Researcher: The target is a bacterial aldehyde-activating protein: MDIKPVHKATCHCGAVELALTMPNGLEDPRRCSCSMCRKRGAIAASVLLENLKVVKGEDNLTLYQFNTMTAKHYFCKTCGIYTHHHRRSNPHQFAINVACLEGVNPYELEPVRITDGINHPSDAS

The starting antibody Fv is: VH: QVQLVQSGAEVKKPGSSVKVSCEASGVTSNNYILSWVRQAPGQGLEWMGGIVLSSGNTNYAQKFQGRVTITADGLTSTVYMELSRLRSEDTAVYFCARQYILVSYNYVGFAIWGQGTMVTVSA VL: DIQMTQSPSSLSASVGDRVTITCRASQSVYKFLNWYQQKPGKAPSLLIFSASKLQSGVPSRFSGSGSGTDFTLTISSLQPEDFATYYCQQDLVPPYTFGQGTKVEIK

Folding the sequences together gives this model.
């Protein structure tokens, strides 16, 4: 009986831990030009809602929303690290901060594509 | 308040297929996984596969990969499980069961189960 | 796949006894461990989710403990209606596997 790989992502202080299933590896690594993404500088990758679970520190996550208040951005309230967000443009997905993944150096992923967060068609909803 | 109601018992011949339905009533969201779990007479529970209702994505246990197909009709809130190339070993009660997918951290296990559907495979 | 192993496979106990059933996962499932009760001819019924949280309507004599790989279901004072088969299940990642079951018989 095969055991599916479970990937670990953590904030800096360790208070928040995510377990991720990534059957196709790191999907759609990217940056976004929107005002939030510009300021946090993270490479994000997509993961299905069912494939991300908060295994530690759910009470240590805090929520930030802006503009239409549709996307839900989560970060550790202790160390401030953005861990993941519920995507507006695809409500079936989270995006994760790739830098939180154990064993991943986000600088080795560059260059990544840049999505247009200023004029994205999904923002019209 | 949510109930899962399954289709009735079936008697099938080896080599044929069976399609069992699971209809949800009282549903207020499609943000859940509906799973199929079977139990052969005198045996334990065996997870077969599931479908994420919001996306249509499926997962199947490797034992059933290639023989099981799980589909959903979002208009009727009904999920179907089809098992092909039936053998006598497929004689079992087939249950549907669900869990929520939340964007938050409070997962509840398989809290809601259908009544079960007996499928008998005999010559 | 994550294997779930229950112990014992069966037991007999008297009304009023404290009963303990264990479940071991082949790798960490964190708190993603559920317990079910199944009576003959019925669908399973959820007792405990997230390792230790009691499902609504379940008597307080049932409790769960553990995290990671080792988990315990406890019935503090066994009642006649508790004869049944008990299953653990991990729901961290698919396939959402069950233990083989523990049959509890009342003397």
């Amino acid at each position: 009986m095969d055991i599916k790989p479970v990937h670990k992502a953590t904030c800096h202080c360790g208070a928040v831990e995510l377990a991720l299933t990534m059957p196709n590896g790191l999907e759609d690594p990217r940056r976004c030009s929107c005002s939030m993404c510009r300021k946090r500088g993270a490479i994000a990758a997509s993961v299905l809602l069912e494939n991300l679970k908060v295994v530690k520190g759910e009470d240590n996550l805090t929520l930030y929303q802006f503009n239409t208040m549709t996307a839900k951005h989560y970060f550790c309230k202790t160390c401030g690290i953005y861990t993941h967000h519920h995507r507006r443009s695809n409500p079936h997905q989270f995006a994760i901060n790739v830098a939180c993944l154990e064993g991943v150096n986000p600088y080795e992923l560059e260059p990544v594509r840049i999505t247009d967060g200023i004029n994205h068609p999904s923002d019209a909803s | 308040q949510v109930q899962l109601v399954q289709s009735g018992a079936e008697v099938k011949k080896p080599g044929s297929s069976v399609k069992v339905s699971c209809e949800a009533s009282g549903v207020t969201s499609n943000n859940y996984i509906l799973s199929w779990v079977r139990q052969a007479p005198g045996q334990g529970l065996e997870w077969m596969g599931g479908i994420v209702l919001s996306s249509g994505n499926t997962n199947y246990a490797q034992k059933f990969q290639g023989r099981v197909t799980i589909t959903a009709d979002g208009l009727t809130s009904t999920v179907y499980m089809e098992l092909s190339r039936l053998r006598s070993e497929d004689t079992a009660v087939y249950f549907c069961a669900r869990q929520y997918i939340l964007v938050s951290y409070n997962y509840v296990g398989f809290a809601i189960w259908g009544q079960g559907t007996m499928v008998t495979v005999s010559a | 796949d994550i294997q779930m192993t229950q112990s014992p496979s069966s037991l007999s106990a008297s009304v009023g006894d404290r009963v303990t059933i264990t479940c071991r996962a082949s790798q960490s499932v964190y708190k993603f461990l559920n317990w079910y009760q199944q009576k003959p001819g019925k669908a399973p019924s959820l007792l405990i989710f997230s390792a230790s949280k009691l499902q609504s309507g379940v008597p307080s004599r049932f409790s769960g403990s553990g995290s990671g790989t080792d988990f315990t279901l406890t019935i503090s004072s066994l009642q006649p209606e508790d004869f049944a088969t008990y299953y653990c299940q991990q729901d961290l990642v698919p396939p959402y596997t069950f233990g083989q079951g523990t049959k509890v018989e009342i003397k």

Where does it sit?

Modeller: The heavy chain (H:) meets helical Leu49 and Glu50, the light chain (L:) reaches Val6 and Glu17, and both cover the Lys53–Val55 strand. Unprefixed residues are the target's, and numbering is sequential along each chain. All structures and binding effects here are computed, not measured.

Researcher: The first step combines H:p.Tyr107Phe, L:p.Phe32Tyr, L:p.Asp91Thr and L:p.Leu92Val. All the original residues contact Lys53, the last two through backbone hydrogen bonds. How does it compare with the parent, our best design so far?

Modeller: Far behind in predicted binding, with no reliable pose. Even conservative substitutions may collectively disturb the fit around Lys53.

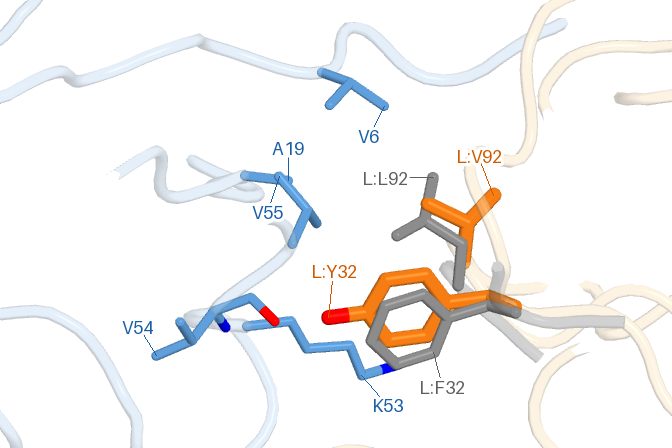
L:p.Phe32Tyr and L:p.Leu92Val overlaid on the parent's pose near Lys53 and Val55, with old side chains gray, new ones orange and target residues blue. Dashes in these pictures mark polar contacts in a single prediction; only those that persist from model to model count as bonds in the text.

Researcher: Do H:p.Asn31Phe, H:p.Val103Ser, H:p.Tyr107Lys and L:p.Tyr30Leu leave binding unaffected? H:Asn31 has no stable contact, H:Val103 touches His86 and Phe94, H:Tyr107 touches Lys53, and L:Tyr30 hydrogen-bonds to Glu17.

Modeller: No, predicted binding drops sharply, and placement is uncertain. Lysine beside Lys53 could be repelled, and leucine cannot hydrogen-bond to Glu17.

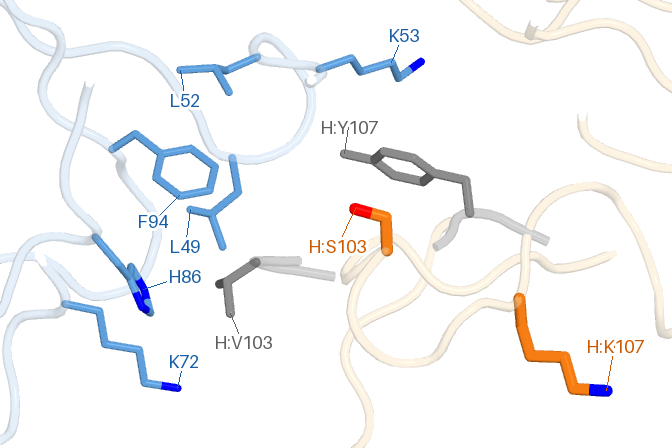
H:p.Val103Ser and H:p.Tyr107Lys overlaid on the parent's pose near Lys53, His86 and Phe94.

Researcher: Do H:p.Val52His, H:p.Ser54Thr, H:p.Tyr107Leu and L:p.Pro94Trp improve binding? The originals respectively touch Glu50, graze His92, touch Lys53 and lack steady contact.

Modeller: No, it is predicted to bind much worse, without a dependable pose. Losing the ring against Lys53 is one possible cause.

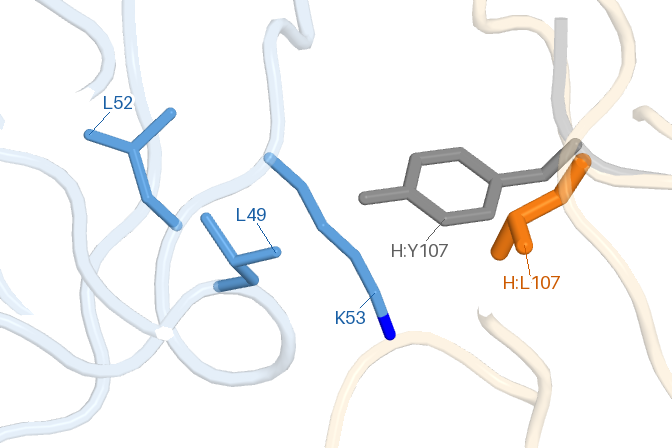
H:p.Tyr107Leu overlaid on the parent's pose near Leu52 and Lys53.

Researcher: Is L:p.Tyr30Phe with L:p.Pro94Gly better, worse or the same? The tyrosine meets Glu17 and Val55; the proline makes no lasting contact.

Modeller: Worse in the prediction, with no settled pose. Phenylalanine lacks the hydroxyl for Glu17, while glycine may loosen CDR-L3.

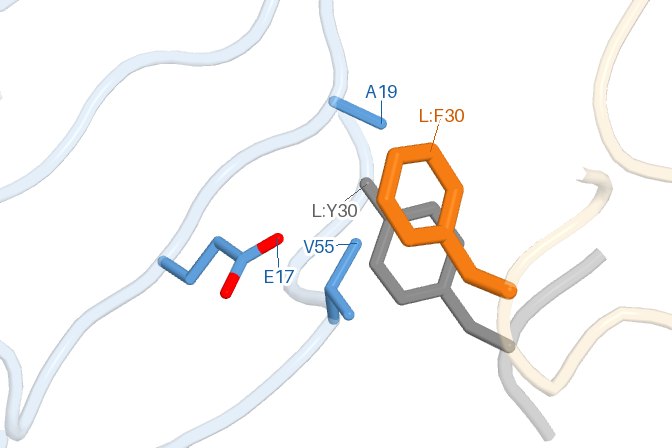
L:p.Tyr30Phe beside Glu17, Ala19 and Val55.

Researcher: How do H:p.Ile33Leu, H:p.Ser54Arg, H:p.Asn59Thr and H:p.Tyr105Arg stack up? The first three positions skim Glu50, His92 and Lys4 respectively; H:Tyr105 rests on Val54.

Modeller: Far behind on computed binding, and the pose is unresolved. Arginine may be a poor partner for nonpolar Val54.

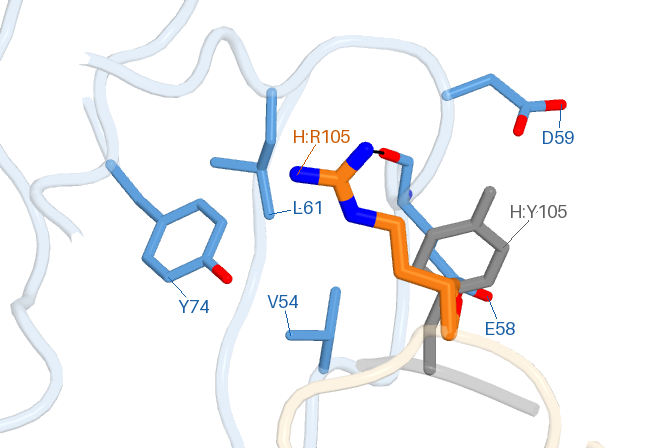
H:p.Tyr105Arg near Val54, Glu58 and Tyr74.

Researcher: Is binding unchanged by H:p.Ile101Leu, H:p.Val103Leu, L:p.Tyr30Lys and L:p.Asp91Ser? The originals meet Leu49/Glu50, His86/Phe94, Glu17/Val55 and Lys53 respectively.

Modeller: No, it is expected to fall steeply, with no trustworthy pose. Lysine might pair with Glu17 but cannot copy the ring's packing.

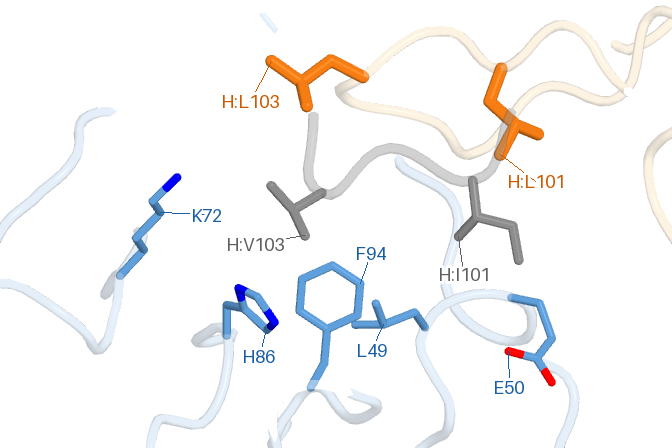
H:p.Val103Leu and H:p.Ile101Leu overlaid on the parent's pose near Leu49, Glu50 and Phe94.

Researcher: Do L:p.Leu92Ile and L:p.Val93Thr help? In CDR-L3, the leucine makes a backbone hydrogen bond with Lys53, and the valine touches Val6.

Modeller: Yes, predicted binding goes up, making this the parent. L:Ile92 keeps that bond and packs against Val6, Ala19 and Lys53. L:Thr93, similar in shape to valine, retains Val6 and adds a hydrogen bond to Thr21. Together these seem to outweigh H:Val103 losing His86 and Phe94.

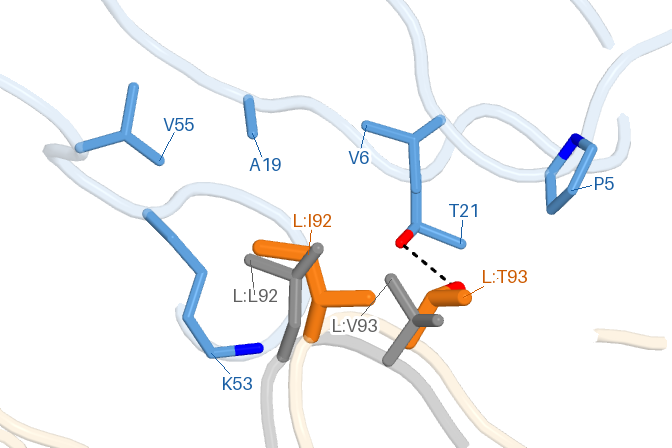
L:p.Leu92Ile and L:p.Val93Thr near Val6, Ala19, Thr21 and Lys53.

Researcher: Better, worse or the same with H:p.Asn30Thr, H:p.Ser54Thr, H:p.Asn106Gln and L:p.Gln27Ile? L:Gln27 touches Pro5, H:Ser54 grazes His92, and the asparagines lack stable contacts.

Modeller: Better in the prediction, so all carry forward. L:Ile27 offers Pro5 a nonpolar partner, but nothing new is contacted and L:Asp91 loses its bond to Lys53. The contacts leave this gain unexplained.

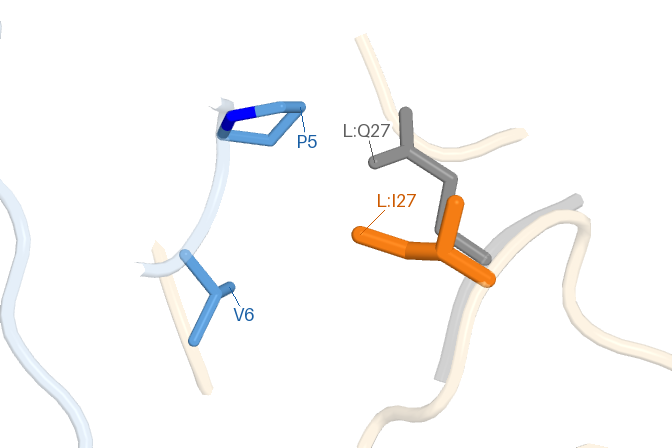
L:p.Gln27Ile beside Pro5 and Val6.

Researcher: Where do H:p.Ser55Asn and L:p.Thr93Asp rank? The serine touches His92; the threonine touches Val6 and hydrogen-bonds to Thr21 and Pro5's backbone.

Modeller: Far behind the parent in modelled binding, with no reliable pose. Aspartate brings charge beside Val6 and lacks a donor hydroxyl; asparagine might crowd His92.

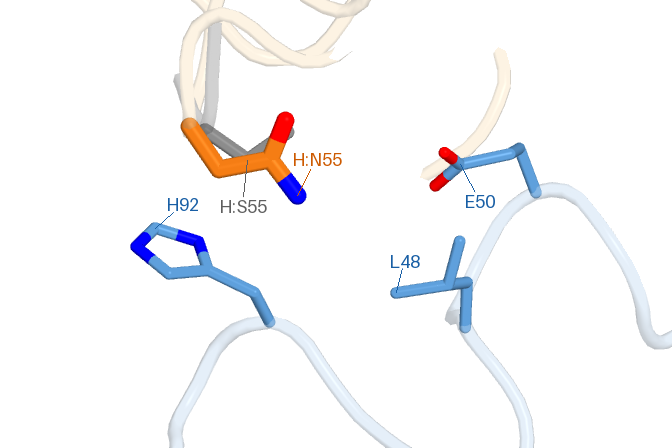
H:p.Ser55Asn overlaid on the parent's pose near Glu50 and His92.

Researcher: Would H:p.Thr54Pro, H:p.Leu102Phe, L:p.Ile27Phe and L:p.Phe32Leu leave binding alone? The originals respectively graze His92, lack steady contact, touch Pro5 and cover Lys53/Val55.

Modeller: No, predicted binding rises, and this becomes the parent. L:Phe27 spreads across Lys4, Pro5 and Val6, while L:Leu32 keeps only Lys53. L:Ile2 gains packing against Pro5, and L:Tyr30 against Glu17. The heavy-chain substitutions add no contacts, so broader coverage of the N-terminal loop is a plausible, though unisolated, cause.

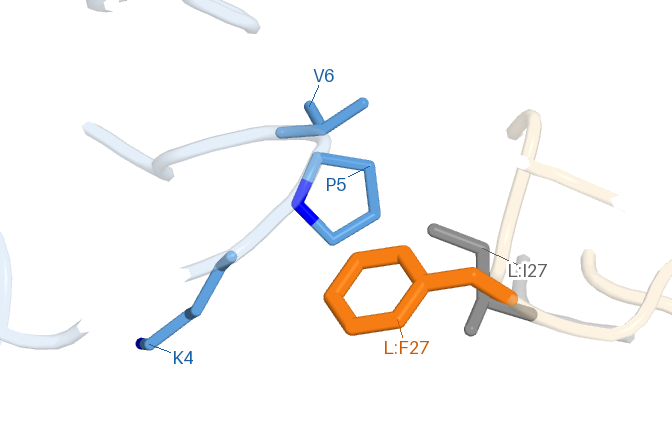
L:p.Ile27Phe beside Lys4, Pro5 and Val6.

Researcher: Do H:p.Gln99Leu, H:p.Tyr107Ser, L:p.Leu32Phe and L:p.Ile92Leu strengthen binding? H:Gln99 has no stable contact. H:Tyr107 touches Lys53 and hydrogen-bonds to Val54's backbone, L:Leu32 touches Lys53, and L:Ile92 meets Val6, Ala19 and Lys53.

Modeller: No, predicted binding is much worse. H:Ser107 loses the tyrosine's contacts, and L:Phe32 regains Val55 while L:Leu92 drops Ala19. Contacts from L:Phe27 to Lys4, L:Thr93 to Pro5's backbone and L:Tyr30's packing on Glu17 also go. Serine, probably too short to reach the strand, is a leading suspect.

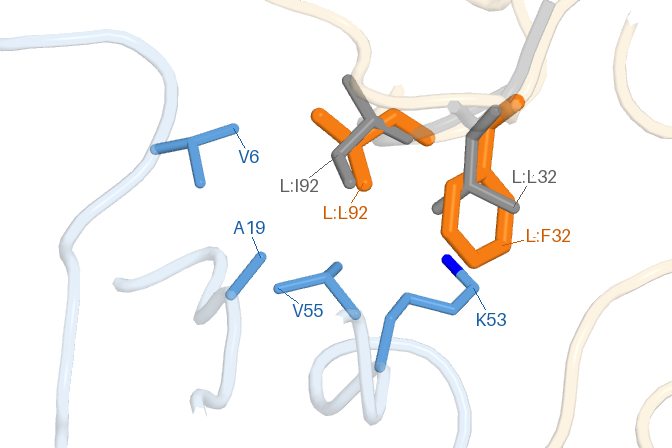
L:p.Ile92Leu and L:p.Leu32Phe near Val6, Ala19, Lys53 and Val55.

Researcher: Are H:p.Val52His, H:p.Ser55Glu, H:p.Tyr105Trp and L:p.Ile92Tyr better, worse or the same? H:Val52 touches Glu50, H:Ser55 His92, and L:Ile92 Val6, Ala19 and Lys53. H:Tyr105 now lies against Val54, Glu58, Tyr74 and Phe94, hydrogen-bonding to His84.

Modeller: Far worse by prediction, with uncertain placement. Every substitution adds bulk, which may overcrowd the interface, and tryptophan lacks tyrosine's hydroxyl.

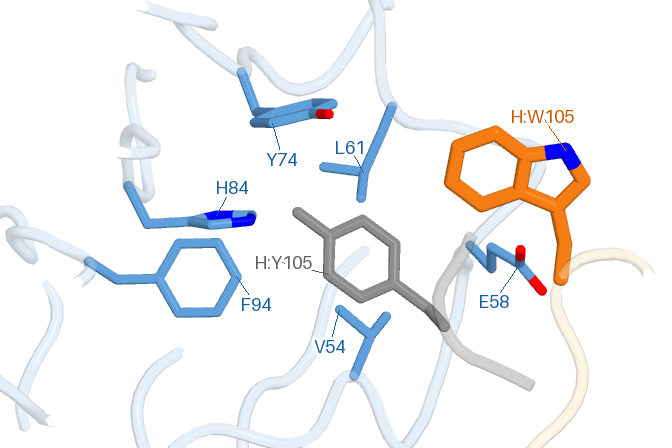
H:p.Tyr105Trp overlaid on the parent's pose near Tyr74, His84 and Phe94.

Researcher: How do H:p.Ser55Asn, H:p.Asn57Ser, H:p.Val103Glu and L:p.Leu32Arg compare? H:Ser55 touches His92, H:Asn57 hydrogen-bonds to Glu50, H:Val103 lacks steady contact, and L:Leu32 touches Lys53.

Modeller: Far behind in expected binding, without a dependable pose. Arginine could repel Lys53, and serine may not reach Glu50.

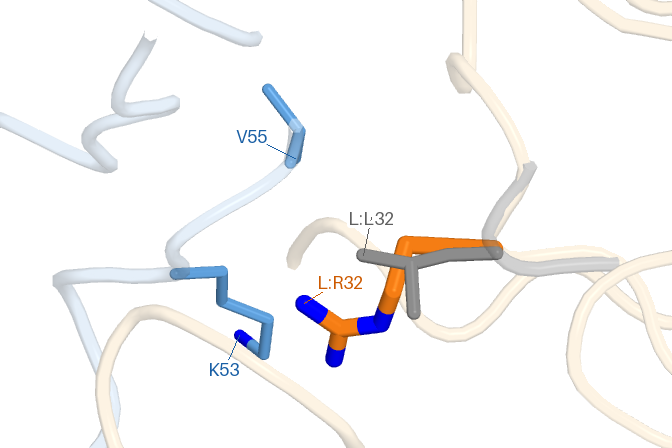
L:p.Leu32Arg overlaid on the parent's pose near Lys53 and Val55.

Researcher: Is binding unaffected by H:p.Ser55Leu, H:p.Tyr105Val, H:p.Tyr107Gln and L:p.Leu32Asp? The originals meet His92, the His84 pocket, Lys53/Val54 and Lys53 respectively.

Modeller: No, computed binding drops heavily. The antibody takes a different pose, where L:Asp32 forms a salt bridge with Lys72 and the new heavy-chain residues make no stable contact. That ion pair apparently cannot replace the tyrosines' packing.

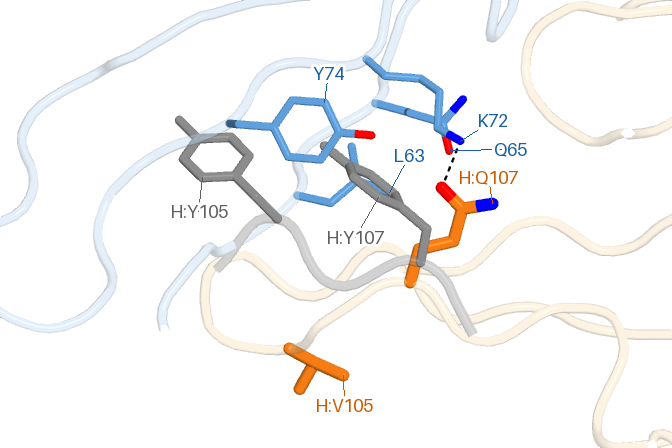
H:p.Tyr105Val and H:p.Tyr107Gln near Lys72 and Tyr74, with the parent overlaid on the variant's pose.

Researcher: Do H:p.Tyr107Arg and L:p.Tyr30Arg improve binding? H:Tyr107 holds Lys53 and Val54; L:Tyr30 hydrogen-bonds to Glu17 and also covers Ala19 and Val55.

Modeller: No, it is predicted to bind far worse, and no pose is convincing. Both rings are lost, and positive charge near Lys53 may hurt.

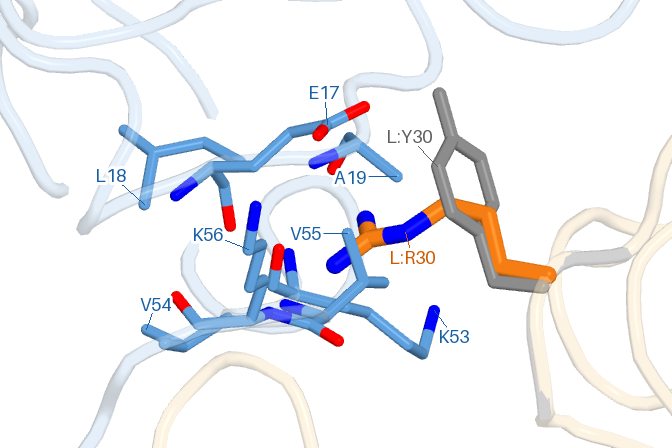
L:p.Tyr30Arg overlaid on the parent's pose near Glu17, Lys53 and Val55.

Researcher: Better, worse or the same for H:p.Val52Asn, H:p.Tyr105Met, H:p.Gln106Tyr and L:p.Phe27Leu? The originals respectively touch Glu50, occupy the His84 pocket, skim Glu58 and cover Lys4–Val6.

Modeller: Much worse in the model, with the pose unresolved. Methionine cannot reproduce tyrosine's bond to His84, and leucine probably covers less of the loop.

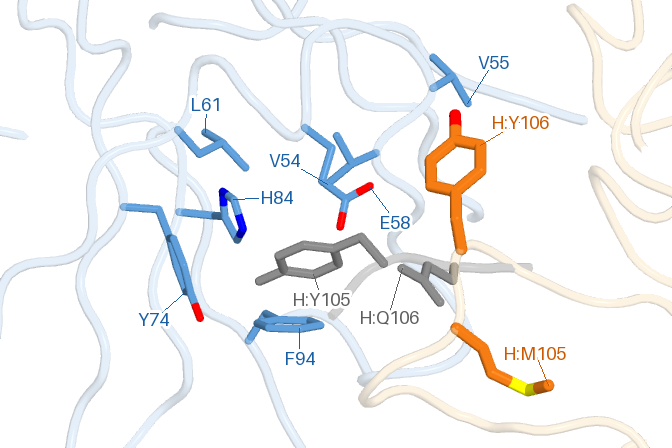
H:p.Tyr105Met and H:p.Gln106Tyr overlaid on the parent's pose near Glu58, Tyr74 and His84.

Researcher: How do H:p.Asn31Trp, H:p.Tyr105Met, L:p.Tyr30Leu and L:p.Asp91Asn stack up? H:Asn31 grazes Leu49, L:Asp91 grazes Lys53, and the tyrosines hydrogen-bond to His84 and Glu17 respectively.

Modeller: Far behind in predicted binding, with no reliable pose. Nonpolar character alone seems unable to replace those rings and hydroxyls.

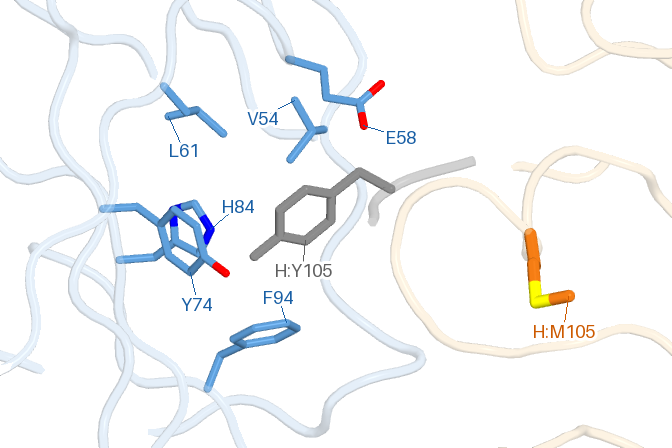
H:p.Tyr105Met overlaid on the parent's pose near Tyr74, His84 and Phe94.

Researcher: Which design comes out best?

Modeller: The one accumulating steps 7, 8 and 10, which has a confidently modelled interface and far better predicted binding than the start: VH: QVQLVQSGAEVKKPGSSVKVSCEASGVTSTNYILSWVRQAPGQGLEWMGGIVLPSGNTNYAQKFQGRVTITADGLTSTVYMELSRLRSEDTAVYFCARQYIFVSYQYVGFAIWGQGTMVTVSA VL: DIQMTQSPSSLSASVGDRVTITCRASFSVYKLLNWYQQKPGKAPSLLIFSASKLQSGVPSRFSGSGSGTDFTLTISSLQPEDFATYYCQQDITPPYTFGQGTKVEIK

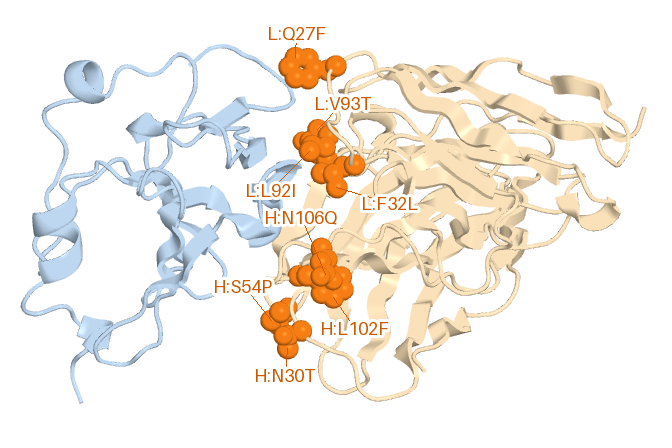
The final complex, with the target pale blue, the binder pale orange and side chains differing from the start as orange spheres.

Researcher: What does this target want from a binder?

Modeller: The predictions favor tyrosines that both pack and hydrogen-bond: H:Tyr105 at His84, H:Tyr107 along Lys53 and Val54, and L:Tyr30 at Glu17. They also favor an aromatic L:Phe27 over Lys4–Val6, branched nonpolar L:Ile92 against Val6 and Ala19, and the small hydroxyl-bearing L:Thr93 beside Thr21. H:Val52, H:Ile101 and H:Asn57 supply packing and a hydrogen bond around Glu50, with small H:Ser55 at His92.

They disfavor replacing those tyrosines, adding charge beside Lys53 or Val6, and enlarging H:Ser55. Every step combines substitutions, so each single-position preference remains an inference.